Biochemist: What are we starting from?

Structural biologist: A nanobody against a bacterial recombinase family protein, possibly just one domain of it. Structures and binding changes alike come from a computer model's assessment of predicted interfaces, not from measurement.

Biochemist: Here are the sequences, numbered sequentially along each chain rather than by an antibody scheme.

Target: MLKYFIYCRKSTEEEERQILSIEAQLTELREYANREGLLIINEFTESKTAKEPGRPVFNQMVSEIEQGSAQDILAWNPDRLVRNSVDGGKIIYLVATGKIQSLKFPTLSK

Starting nanobody: QVQLVETGGGLVQAGGSLRLSCAASGNTISDYIVGWYRQAPGKQRELVAAIFSDGGTIYADSVQGRFTISRDNAKNAVYLQMNSLTPEDTAVYFCNAIRLARPDSGPIDNYWGQGTQVTVSS

How does it sit?

Structural biologist: Across the target helix carrying Ile92, Tyr93, Val95 and Ala96, using CDR1's Ile33, CDR3's Ile98 and Asn110, and framework residues including Tyr37 and Trp112. CDR2 meets the target's Val82 to Ser85 loop, while CDR3 also reaches its Ser102 to Lys104 strand.

Biochemist: The first round makes A101P and G106D in CDR3. What do they do?

Structural biologist: Ala101 grazes target Leu103, and Gly106 has no lasting partner. The pair is predicted to improve binding and becomes the working design. Pro101 rests against target Leu103, while Asp106 stays free. Proline may stiffen the loop, though either change could be responsible.

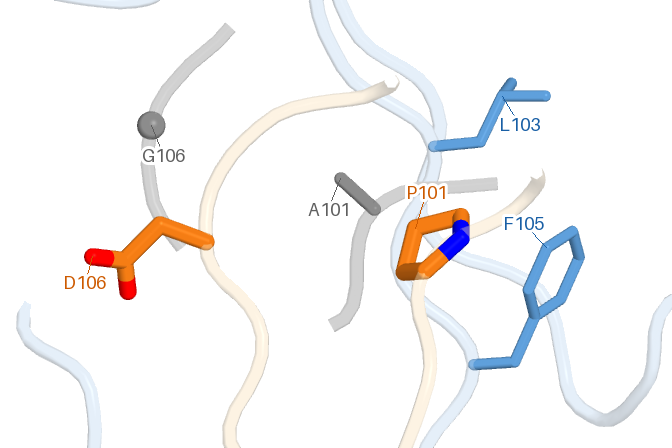
A101P and G106D near target Leu103 and Phe105, with old side chains gray, new ones orange and target residues blue. In every panel, a dashed line is a polar contact in that particular model; the description keeps to bonds found in a majority of the models.

Biochemist: What about F52W in CDR2?

Structural biologist: Phe52 lies against target Asn84 and Ile92. Predicted affinity is higher with tryptophan, so it stays. Trp52 keeps those partners, adds Val82 and Arg83, and hydrogen-bonds to the Val82 backbone. The likely advantage is a broader ring with an NH donor, which phenylalanine lacks.

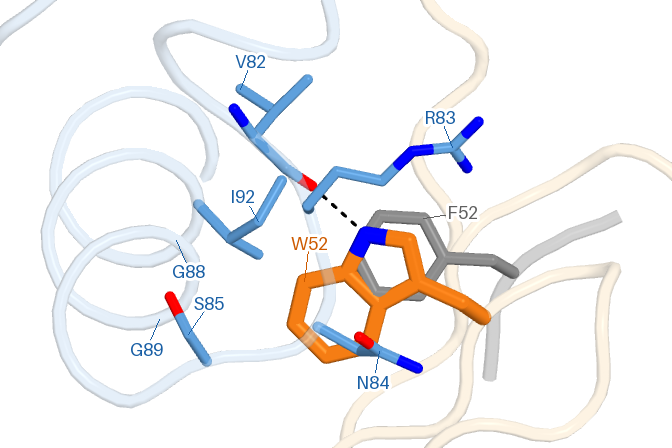
F52W beside target Val82, Arg83, Asn84 and Ile92.

Biochemist: And W52V with N110Y?

Structural biologist: Trp52 holds that target loop, and CDR3's Asn110 hydrogen-bonds to the backbone of target Val95 and Ala96. This is predicted to be severely damaging. The model cannot place the variant reliably, so its contacts are unknown, but losing both sets of hydrogen bonds is a plausible cause.

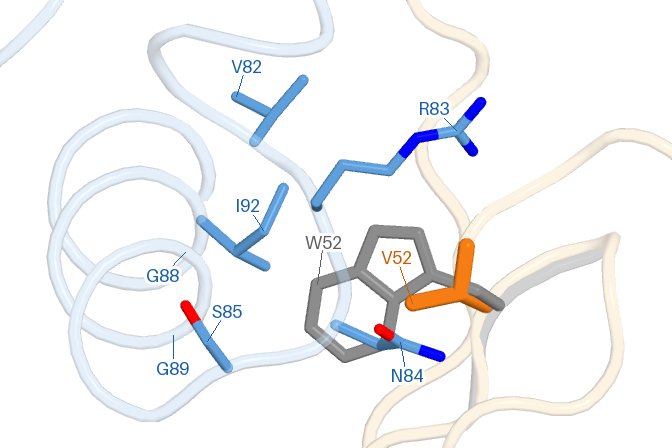
W52V laid onto the earlier design's pose, near target Val82, Asn84 and Ile92.

Biochemist: How does G56Y in CDR2 fare?

Structural biologist: Gly56 just brushes target Asn84. Tyrosine is predicted to diminish binding. It reaches target Arg83, but Trp52 loses its hydrogen bond and its contact with Asn84, suggesting that bulk here unseats the tryptophan.

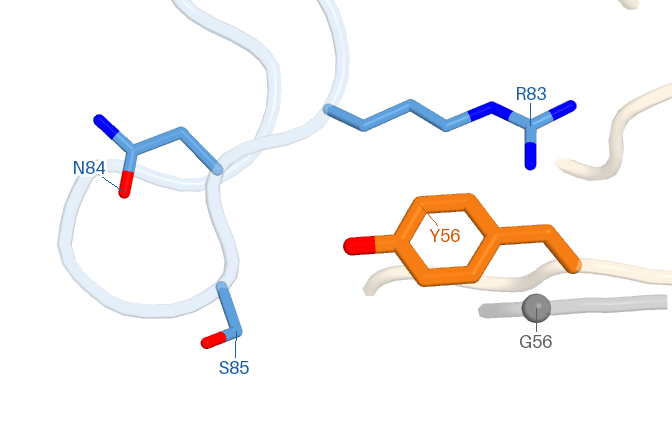
G56Y beside target Arg83, Asn84 and Ser85.

Biochemist: Next are R102S and I108L in CDR3.

Structural biologist: Arg102 skims target Leu108, and binder Ile108 lies on target Val95, Ser102 and Leu103. Predicted affinity is about the same, and neither change is kept. Ser102 of the binder finds no regular partner, while the new leucine retains target Val95 and Leu103, apparently doing much the same hydrophobic job.

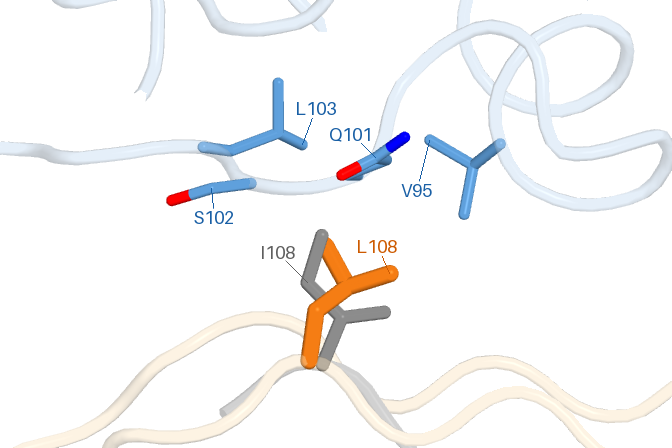
I108L among target Val95, Gln101, Ser102 and Leu103.

Biochemist: What happens with L100S and P101D?

Structural biologist: In CDR3, Leu100 contacts target Val82, and Pro101 contacts target Leu103 and Phe105. The pair is predicted to impair binding sharply. Both replacements make only glancing contacts. Small polar or charged groups probably suit this greasy patch poorly.

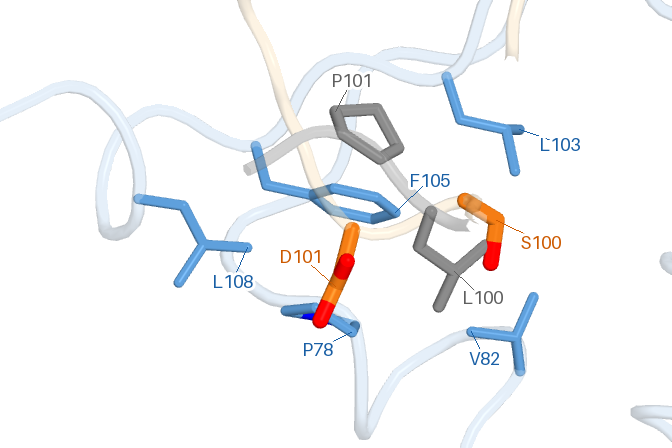
L100S and P101D near target Val82, Leu103, Phe105 and Leu108.

Biochemist: And I98L, also in CDR3?

Structural biologist: Ile98 sits on target Ile92, Val95 and Ala96. Leucine is predicted to be tolerated, without a gain, so isoleucine remains. The partners are unchanged, suggesting that either shape fits this nonpolar helix face.

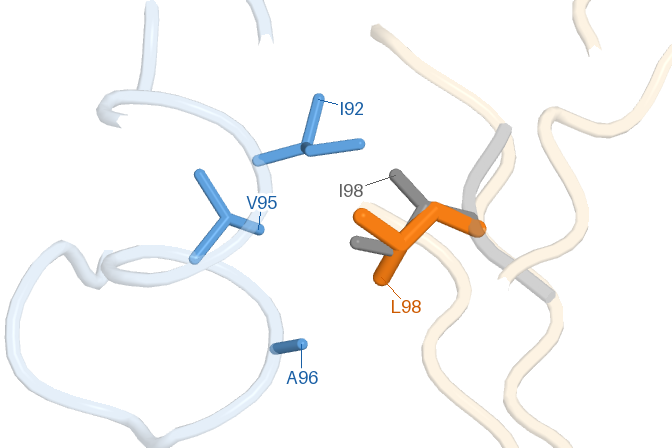
I98L against target Ile92, Val95 and Ala96.

Biochemist: What does G56R do?

Structural biologist: It replaces the glycine at the edge of target Asn84. Predicted affinity is lower. Arg56 only skirts the target loop, while Trp52 loses its hydrogen bond and its hold on Arg83 and Asn84. As with tyrosine, a large neighbour seems to disturb it.

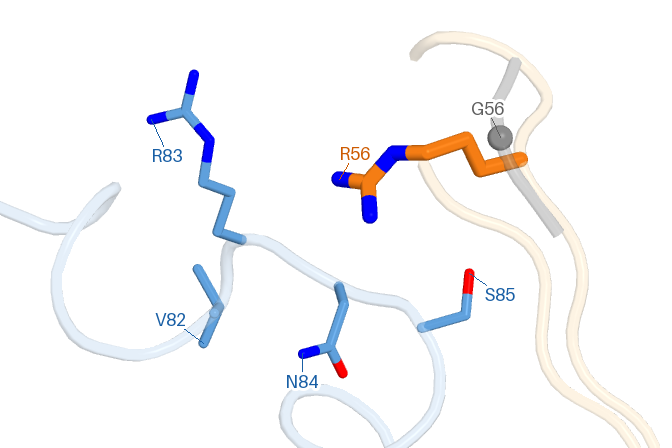
G56R near target Val82, Arg83, Asn84 and Ser85.

Biochemist: Then W52V with G56N?

Structural biologist: Trp52 spans the target from Val82 to Ile92, with Gly56 lightly meeting Asn84. Together the changes are predicted to diminish binding greatly. Neither new residue keeps a consistent target contact. Valine is probably too short to replace the ring, although asparagine may share the blame.

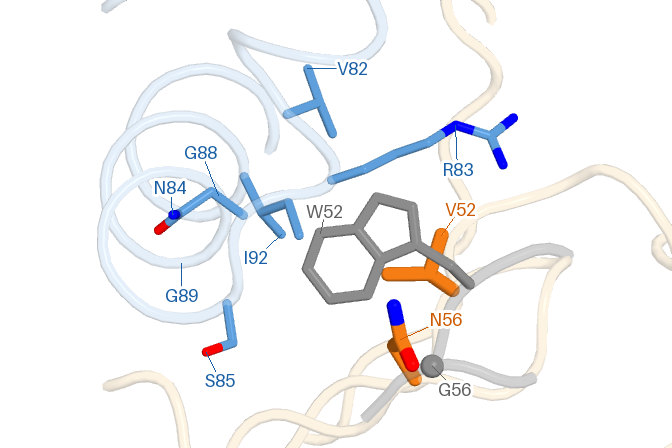
W52V and G56N facing the target's Val82 to Ser85 loop and Ile92.

Biochemist: How about P103R with I108L?

Structural biologist: CDR3's Pro103 grazes target Leu108 and Ser109, while Ile108 meets target Val95, Ser102 and Leu103. The combination is predicted to boost binding, and both changes enter the working design. Arg103 lies along target Ser109 and Lys110, the leucine keeps isoleucine's partners, and binder Asp104 gains a hydrogen bond to target Tyr32. Since I108L made little difference alongside R102S, arginine's reach is the likelier cause, but it is not tested alone.

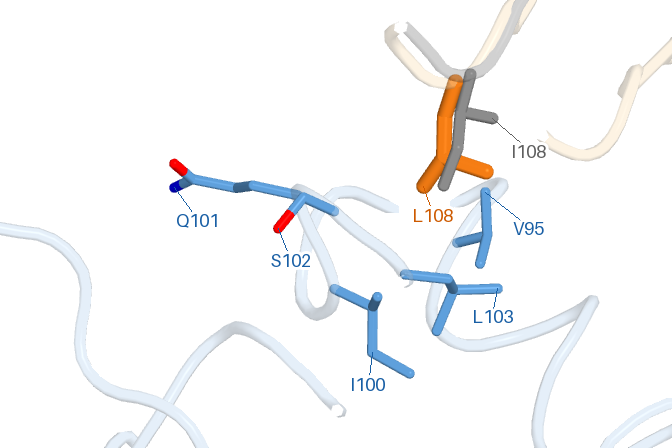
I108L beside target Val95, Ser102 and Leu103.

Biochemist: Now P101Y with R103W?

Structural biologist: Pro101 currently touches target Phe105, and Arg103 touches Ser109 and Lys110. These changes are predicted to be damaging. Tyr101 reaches target Pro78, Phe105 and Leu108, but Trp103 makes little contact and Asp104 lets go of target Tyr32. The added bulk may shift CDR3.

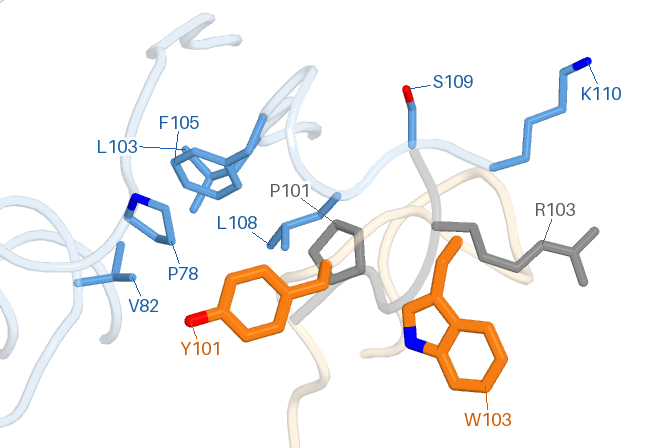
P101Y and R103W near target Pro78, Phe105, Leu108, Ser109 and Lys110.

Biochemist: And P101F by itself?

Structural biologist: Here the proline against target Phe105 gives way to an aromatic ring, which is predicted to impair binding. Phe101 meets target Pro78 and Leu108 instead. Ile98 loses target Ala96, and Asp104 loses its packing against Tyr32, so the new contacts seem to cost existing ones.

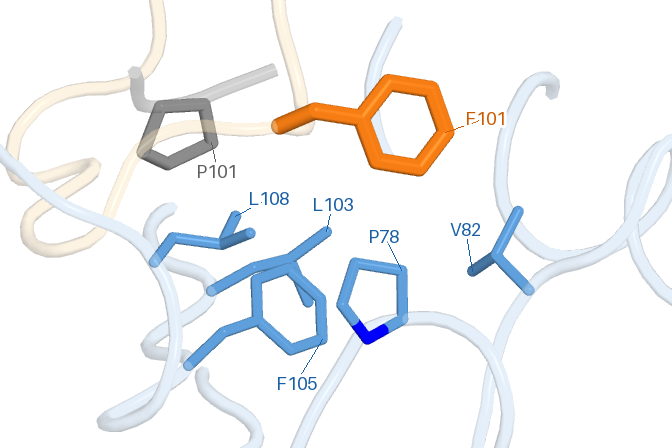
P101F near target Pro78, Phe105 and Leu108.

Biochemist: What of P101A with R102M?

Structural biologist: Pro101 rests on target Phe105, while Arg102 is marginal to target Leu108. For this pair, predicted affinity is lower. Both replacements merely brush that leucine, and the binder's own Leu108 loses target Leu103. This fits proline shaping the loop, though methionine's part is unresolved.

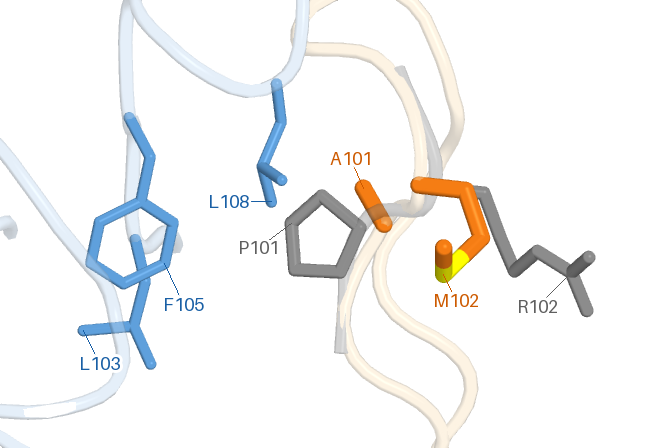
P101A and R102M near target Leu103, Phe105 and Leu108.

Biochemist: How do W52L and N96S fare?

Structural biologist: Trp52 bonds to the target's Val82 backbone and contacts Arg83, Asn84, Gly88 and Ile92; Asn96, at CDR3's base, scarcely meets target Ala96. Predicted affinity is far lower. Leu52 retains only Arg83, while Ser96 remains peripheral. Losing the ring and its donor is the likelier explanation.

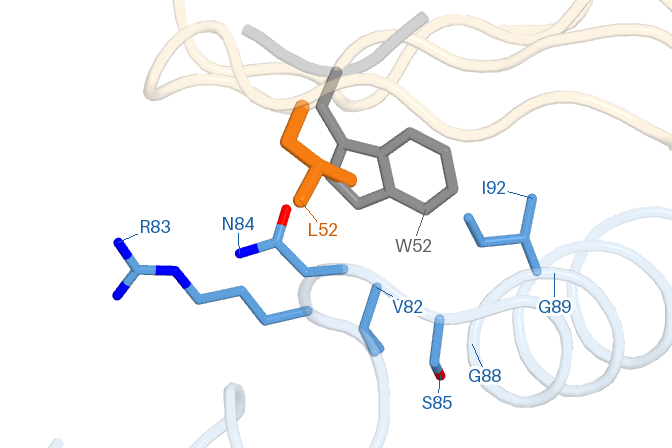
W52L near target Val82, Arg83, Asn84, Gly88 and Ile92.

Biochemist: And P101Y alone?

Structural biologist: It again removes the proline beside target Phe105, and is predicted to diminish binding. Tyr101 touches target Pro78, Val82, Phe105 and Leu108, yet Asp104 releases Tyr32 and Ile98 releases Ala96, even with Arg103 present. Loop shape seems to matter more than extra contact.

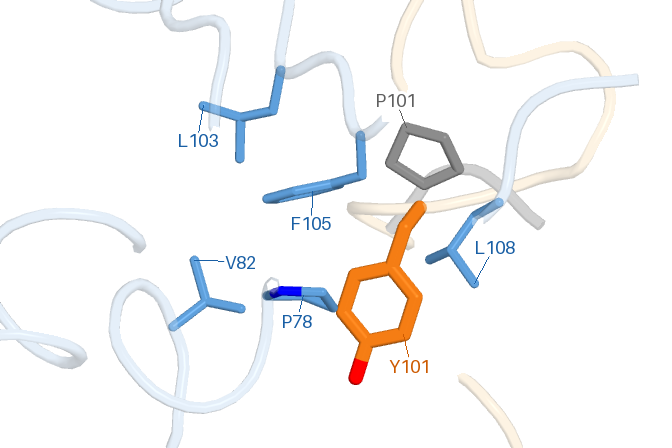
P101Y among target Pro78, Val82, Phe105 and Leu108.

Biochemist: What about I33W in CDR1?

Structural biologist: Ile33 leans on target Ile92. Tryptophan is predicted to be highly damaging. It still touches Ile92, but Trp52's hydrogen bond, Asn110's bond to Ala96 and Pro101's contact with Phe105 all disappear. A large ring here probably pries the surfaces apart.

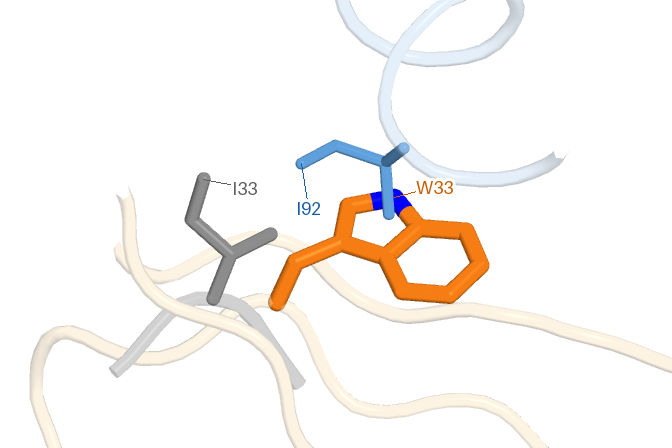
I33W against target Ile92.

Biochemist: And L100F with R103P?

Structural biologist: Leu100 sits against target Val82, and Arg103 along Ser109 and Lys110. The pair is predicted to impair binding severely. Phe100 adds target Ile92 and Leu103, but binder Pro103 meets only target Leu108, and Asp104 loses Tyr32. Crowding at 100 and lost reach at 103 could both contribute.

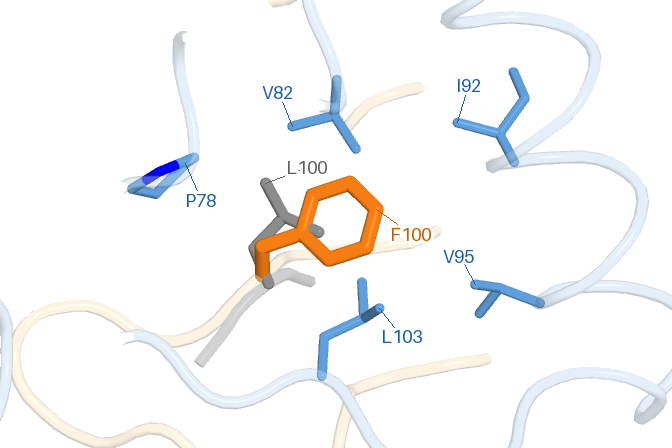
L100F among target Val82, Ile92, Val95 and Leu103.

Biochemist: Which design comes out best?

Structural biologist: The one carrying F52W, A101P, P103R, G106D and I108L. Its predicted affinity is much higher than the starting design's, with moderate confidence in the interface.

Final nanobody: QVQLVETGGGLVQAGGSLRLSCAASGNTISDYIVGWYRQAPGKQRELVAAIWSDGGTIYADSVQGRFTISRDNAKNAVYLQMNSLTPEDTAVYFCNAIRLPRRDSDPLDNYWGQGTQVTVSS

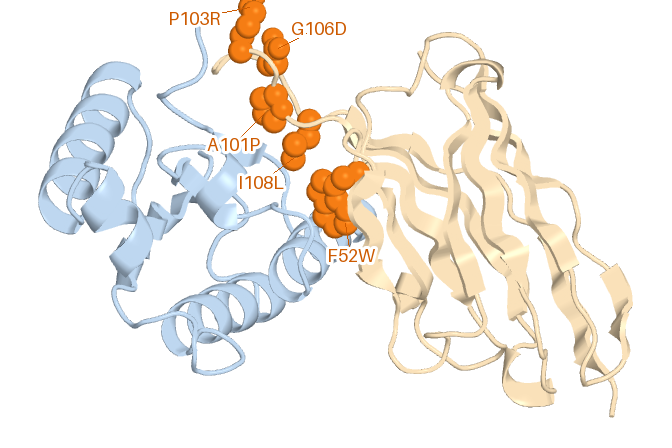
The whole final complex, with the target pale blue, the binder pale orange and side chains that differ from the start as orange spheres.

Biochemist: So what does this target want from a binder?

Structural biologist: The predictions favor medium-sized aliphatic side chains on its helix and neighbouring hydrophobic patch: binder Ile33, Leu100, and isoleucine or leucine at 98 and 108. The binder's Asn110 and Trp112 supply hydrogen bonds to that helix's backbone. Tryptophan at 52 has the clearest support, covering the target loop and bonding to Val82, with glycine at 56 apparently leaving it room. In CDR3, they favor Pro101 against target Phe105 and, less certainly, Arg103, with Asp104 reaching target Tyr32.

They argue against bulk at binder positions 33 and 56 and aromatic rings at 101. From paired changes, they also disfavor smaller aliphatics at 52 and polar replacements at 100 and 101. Here, a larger side chain that adds contacts often lowers predicted affinity when its neighbours lose theirs.